# A nanobody against the UPF0235 protein Ppha_2415

The target is Ppha_2415, a small UPF0235 family protein from Pelodictyon phaeoclathratiforme. The site on it combines a strand edge, a largely hydrophobic helical surface bordered by basic residues, and the C-terminal tail.

Target sequence: MIELREKNGSAVFVVKAQPRSSKSRVCGLYNGGLKVNLKAAPVDDAANRECCELFSKLFRIPPSRVHILSGQSSRTKTVMVEGISSKAAALVLEPFG

Starting nanobody: QVQLQESGGGLVQPGGSLRLSCAASGFTVDDYVMGWFRQAPGKEREFVAASYELAATPNYADSVKGRFTISTDNAKNTVYLQMNSLNSGDTAVYYCAAGLNAGRSWRSLRAYDYWGQGTQVTVSS

Residues are numbered sequentially along each chain, not by an antibody scheme. All structures here are computed, and each outcome is an assessment of the predicted interface, not a measurement.

In the starting model, the binder's CDR2 loop lies along the strand, where its Leu54 and Ala56 form backbone hydrogen bonds with target Val26. Binder Glu53 pairs with target Lys23, while binder Tyr52, Ala55 and, from CDR3, Trp106 gather around target Phe96.

## The tail and the neighbouring helix

The first mutant changes binder Trp106 to Met, and computed binding goes down sharply. Tryptophan rests against target Pro95 and Phe96, whereas with methionine the binder cannot be placed reliably. A flexible chain is probably a poor substitute for a broad, flat surface against these rings.

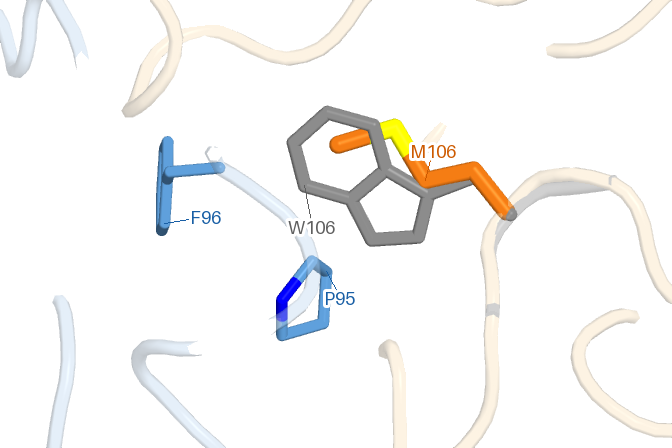
Trp106 to Met, overlaid on the earlier pose, with the old side chain gray, the new one orange, and target Pro95 and Phe96 blue. Only one of the repeated predictions is pictured each time, with dashes for its possible hydrogen bonds; the text follows the consensus of the predictions, so the two can differ.

Predicted binding is also weaker when binder Tyr52 changes to Phe. Tyrosine touches target Leu58 and Phe96; phenylalanine keeps only Phe96, although binder Ala56 gains contact with target Arg25. The hydroxyl may help position this CDR2 ring toward the helix.

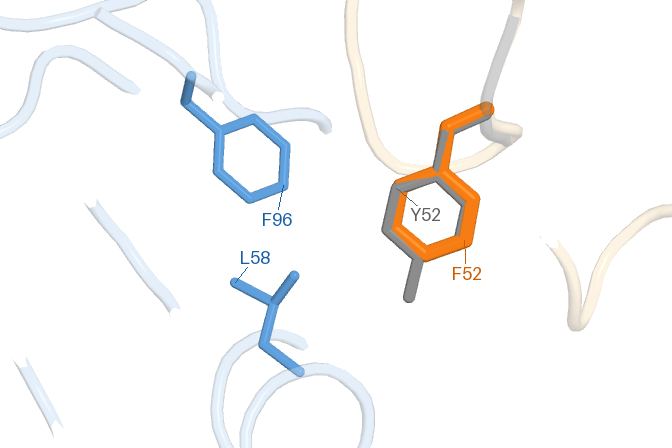
Tyr52 to Phe, with target Leu58 and Phe96.

Changing binder Leu54 to Phe makes predicted binding much weaker. Besides bonding to the strand, the leucine nestles against the target's own Leu54, Lys57 and Leu58. The mutant has no dependable pose, so a poor fit of the ring in this version of the interface is only a guess.

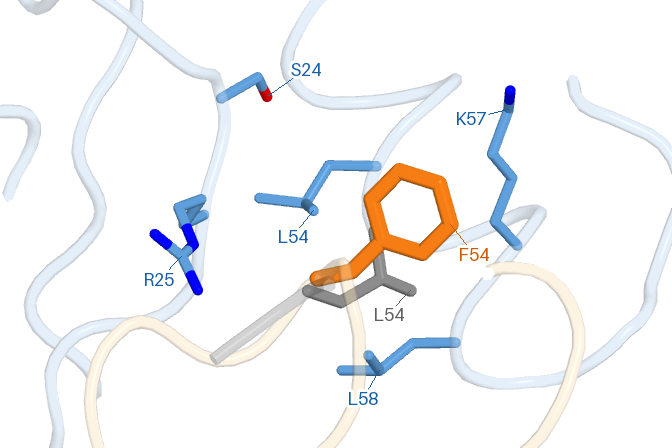
Binder Leu54 to Phe, with target Ser24, Arg25, Leu54, Lys57 and Leu58.

## The basic rim and the strand edge

The substitution of Leu100 to Arg in CDR3 leaves computed binding about the same. Leucine only grazes target Arg60, while arginine lies against it and brings like charges together. Added contact and repulsion may cancel, and leucine stays.

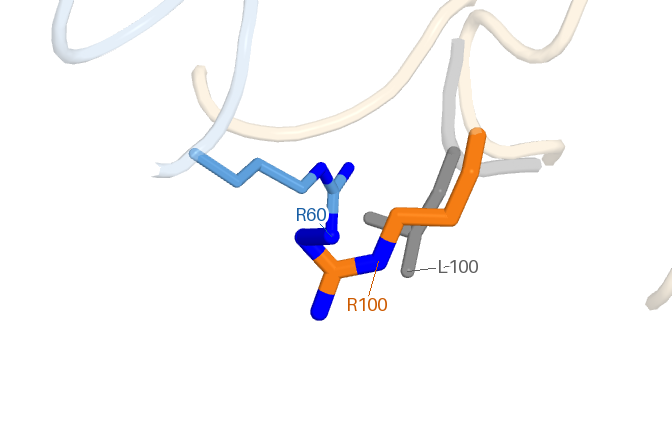
Leu100 to Arg, beside target Arg60.

With binder Ala55 changed to Pro, computed binding goes down steeply. Alanine touches target Phe96, but the mutant settles into no convincing arrangement. Proline lacks an amide hydrogen and restricts the backbone, which could disturb the strand pairing on either side of it.

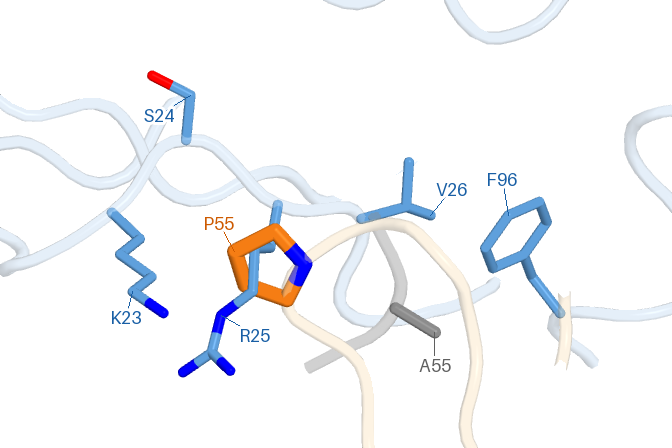
Ala55 to Pro, overlaid on the earlier pose, with target Lys23 through Val26 and Phe96.

Shortening binder Glu53 to Asp leaves predicted binding far weaker. Glutamate forms a salt bridge with target Lys23, and with aspartate the binder's position becomes uncertain. Since the charge is unchanged, reach or geometry seems to matter.

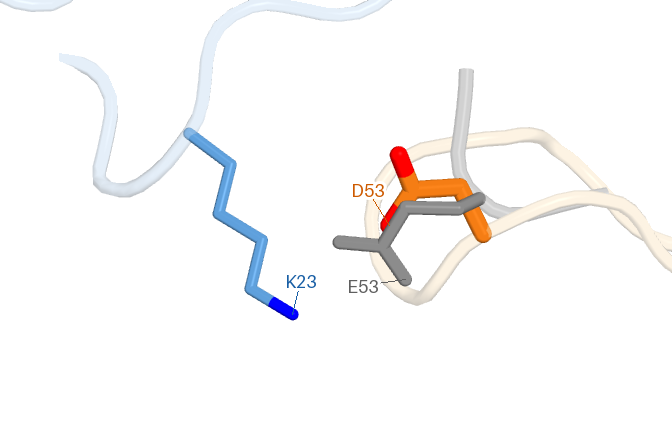
Glu53 to Asp, overlaid on the earlier pose, near target Lys23.

## The hydrophobic surface between the helices

When Gly103 in CDR3 changes to Ile, computed binding goes down. Glycine sits just within reach of target Leu91 and Val92, and the mutant yields no trustworthy pose. Isoleucine branches close to the backbone, which may suit this loop poorly. The starting nanobody remains the best design so far.

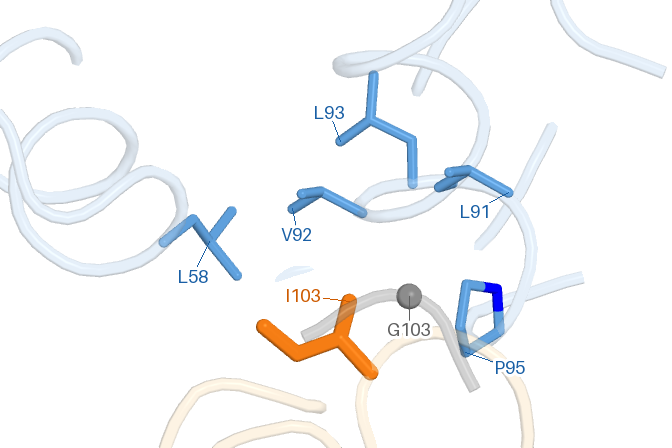
Gly103 to Ile, overlaid on the earlier pose, with target Leu58, Leu91, Val92, Leu93 and Pro95.

When Ala55 in CDR2 changes to Tyr, predicted binding is stronger, and this mutant becomes the best design so far. In place of alanine's contact with target Phe96, tyrosine lies against target Val26, Leu58 and Pro95 and hydrogen-bonds to the backbone of Val92 and Leu93. Its own backbone bonds to target Arg25. The ring appears to fill hydrophobic space while its hydroxyl finds polar partners.

The surroundings adjust too. Binder Asn59 meets target Phe96, and binder Ser105 and Trp106 bond to the backbone of target Pro95. Meanwhile, binder Tyr52 leaves target Phe96, and binder Asn101 loses its bond to target Val92.

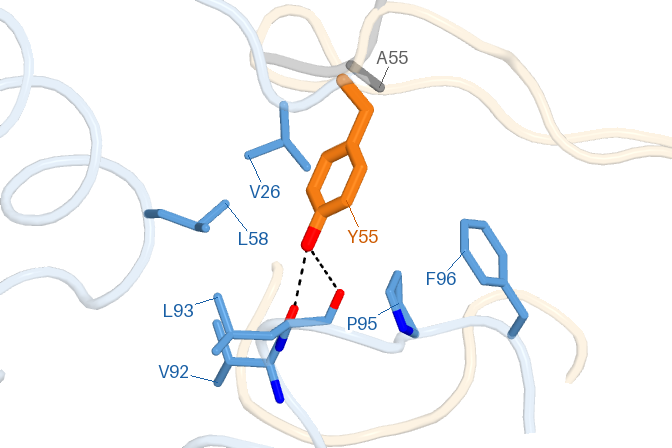
Ala55 to Tyr, with target Val26, Leu58, Val92, Leu93, Pro95 and Phe96.

On that background, binder Gly103 changes to Tyr, and computed binding goes up. Where glycine hardly reached the target, tyrosine fits against target Phe59, Ile84, Ala88 and Val92 and hydrogen-bonds to the backbone of Phe59. Again, a ring with a polar tip seems to suit a nonpolar patch with accessible backbone. Bulk alone is thus unlikely to explain the isoleucine result, though that mutant lacked Tyr55. The best design so far now carries both new tyrosines.

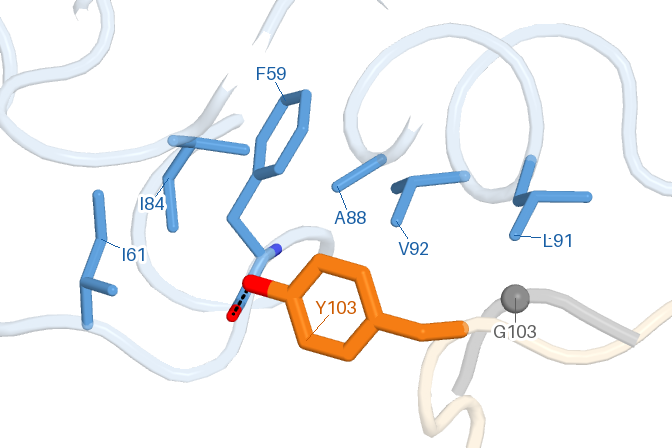
Gly103 to Tyr, with target Phe59, Ile61, Ile84, Ala88, Leu91 and Val92.

## CDR2 along the strand

Changing binder Thr57 to Leu makes no appreciable difference to predicted binding. Either side chain merely brushes target Cys27 and Phe96, so the added hydrophobic surface probably has little to cover. Threonine is retained.

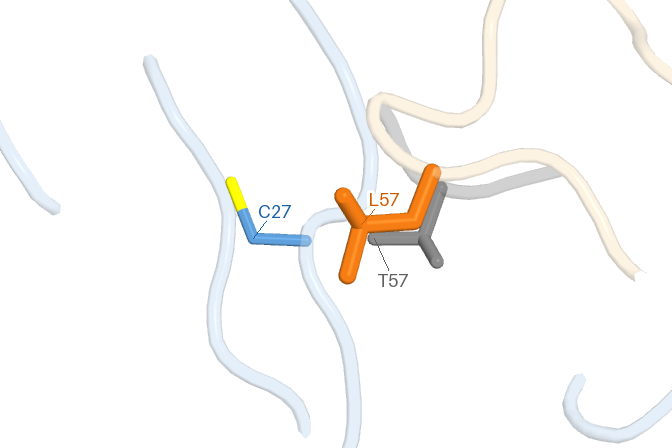
Thr57 to Leu, near target Cys27.

Computed binding also holds roughly steady when binder Leu54 changes to Tyr, and the substitution is not kept. Tyrosine preserves the backbone bond to target Val26 and the contacts with target Leu54 and Lys57, but loses Leu58. An aromatic ring can therefore fit here. The contrast with phenylalanine could reflect either the hydroxyl or the support of Tyr55 and Tyr103.

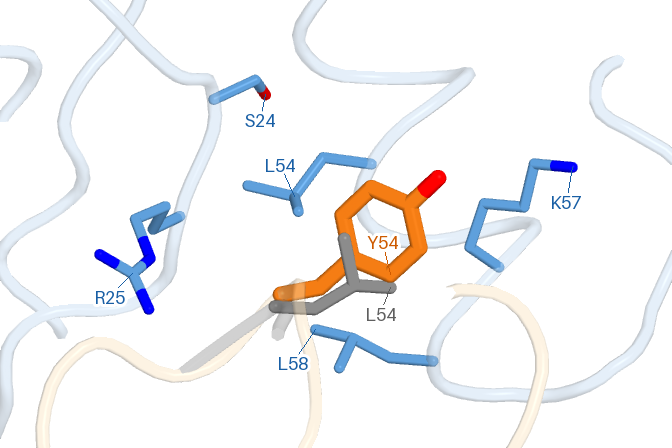
Binder Leu54 to Tyr, with target Ser24, Arg25, Leu54, Lys57 and Leu58.

## Around the target's Pro95 and Phe96

The mutant with binder Asn59 changed to Met has weaker predicted binding. Asparagine, at the end of CDR2, leans on target Phe96, whereas methionine touches Pro95 instead. The new contact apparently does not make up for the old one.

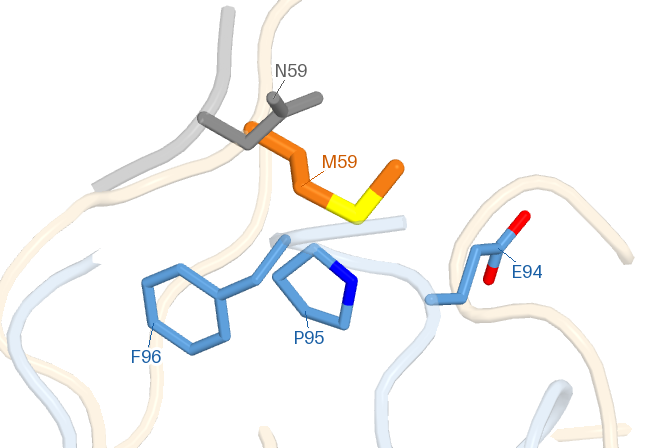
Asn59 to Met, with target Glu94, Pro95 and Phe96.

Changing the same Asn59 to Pro also sends computed binding down. Proline gives up target Phe96 and finds no lasting contact in return. Both substitutions suggest that touching this ring is useful.

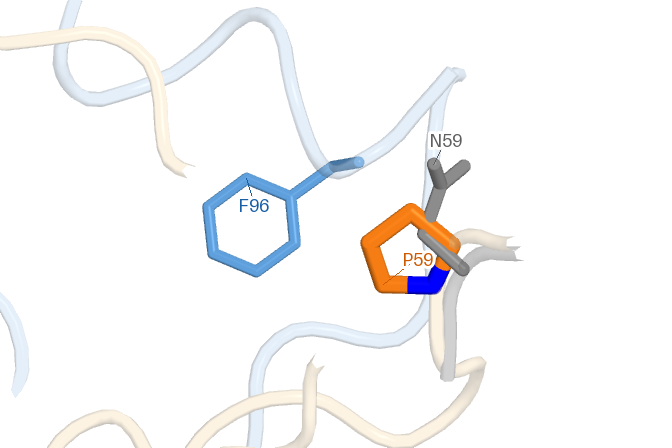
Asn59 to Pro, near target Phe96.

With binder Trp106 changed to Phe, predicted binding is weaker. The smaller ring still rests on target Pro95, but neither it nor binder Ser105 keeps a hydrogen bond to that residue's backbone. Binder Tyr55 gains contact with target Phe96, without offsetting the loss. Tryptophan may hold this stretch of CDR3 in position for bonding.

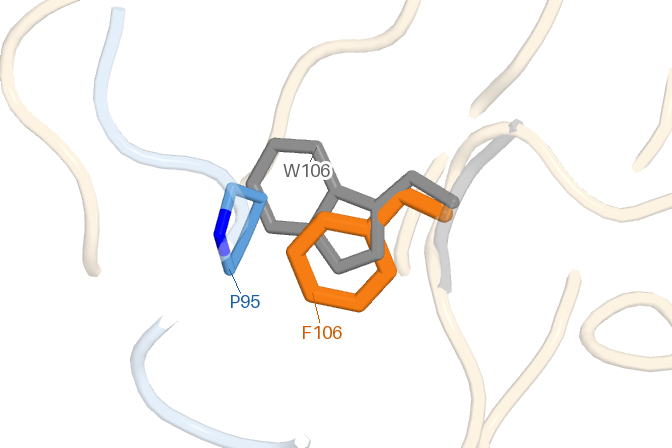
Trp106 to Phe, beside target Pro95.

## Between strand and tail

Returning binder Tyr55 to Ala makes computed binding go down. Alanine keeps the backbone bond to target Arg25 and touches Phe96, but loses the contacts with Val26, Leu58 and Pro95 and the bond to Val92. Binder Asn59 shifts from target Phe96 to the Pro95 backbone, binder Ser105 shifts from Pro95 to target Glu94, and binder Leu100 loses contact with target Arg60. The tyrosine side chain evidently still contributes with Tyr103 present.

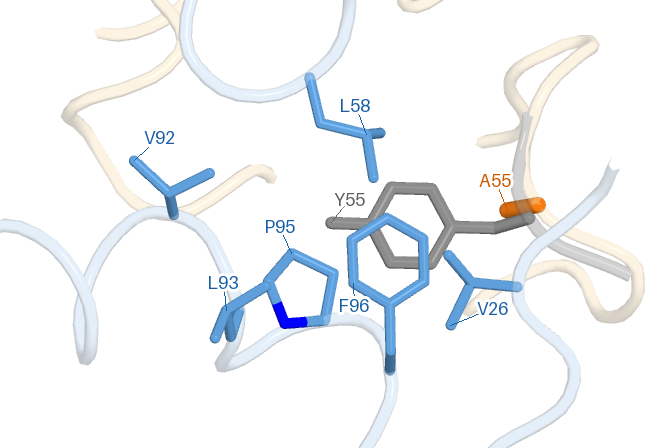
Tyr55 to Ala, with target Val26, Leu58, Val92, Leu93, Pro95 and Phe96.

The substitution of binder Ala56 to Glu leaves predicted binding essentially unchanged. The backbone bond to target Val26 and the contact with Cys27 persist, while contact with Arg25 gives way to a hydrogen bond with target Asn37. The exchange seems even, and alanine stays.

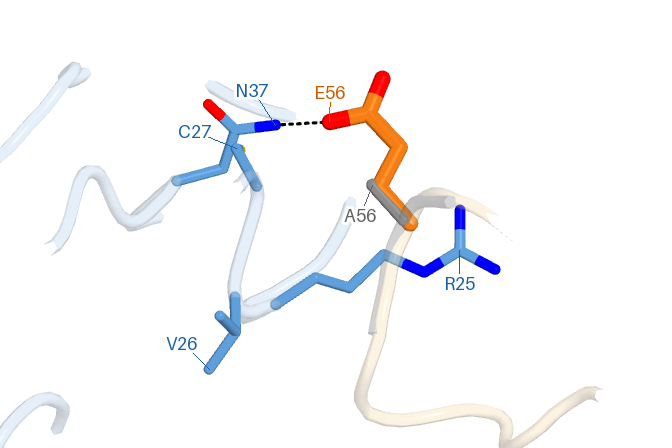
Ala56 to Glu, with target Arg25, Val26, Cys27 and Asn37.

When binder Trp106 changes to Ser, computed binding goes down sharply. Serine makes no stable contact with the target, and binder Ser105 loses its bond to target Pro95, although binder Tyr55 picks up target Phe96. Together with the methionine and phenylalanine mutants, this suggests that the position needs a large aromatic face.

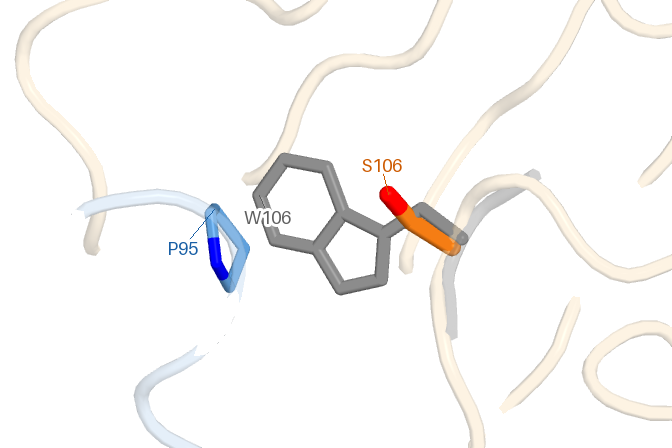
Trp106 to Ser, beside target Pro95.

## The interface as a whole

The best design overall carries Ala55 to Tyr and Gly103 to Tyr. Its predicted binding is much stronger than that of the starting nanobody, and confidence in its modelled interface is moderate.

Final nanobody: QVQLQESGGGLVQPGGSLRLSCAASGFTVDDYVMGWFRQAPGKEREFVAASYELYATPNYADSVKGRFTISTDNAKNTVYLQMNSLNSGDTAVYYCAAGLNAYRSWRSLRAYDYWGQGTQVTVSS

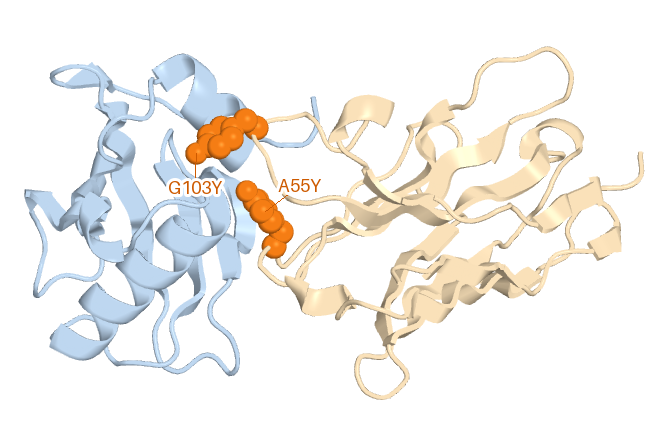
The whole complex, with the target pale blue, the binder pale orange, and the substituted Tyr55 and Tyr103 side chains as orange spheres.

The predictions favor a binder that pairs its backbone at positions 54 and 56 with target Val26 and places tyrosines at 55 and 103, where they cover hydrophobic surface and hydrogen-bond to the target's backbone. Around this core, they favor glutamate at 53 to reach target Lys23, asparagine at 59 against target Phe96, and tryptophan at 106 against target Pro95. Leucine serves at 54, as does tyrosine once Tyr55 and Tyr103 are present, and the substitutions tried at 56, 57 and 100 make little difference.

The same predictions argue against a smaller side chain at binder position 106 and against methionine or proline at 59. Judged in the starting design, phenylalanine at 52 or 54, a shorter acid at 53, proline at 55 and isoleucine at 103 are also best avoided.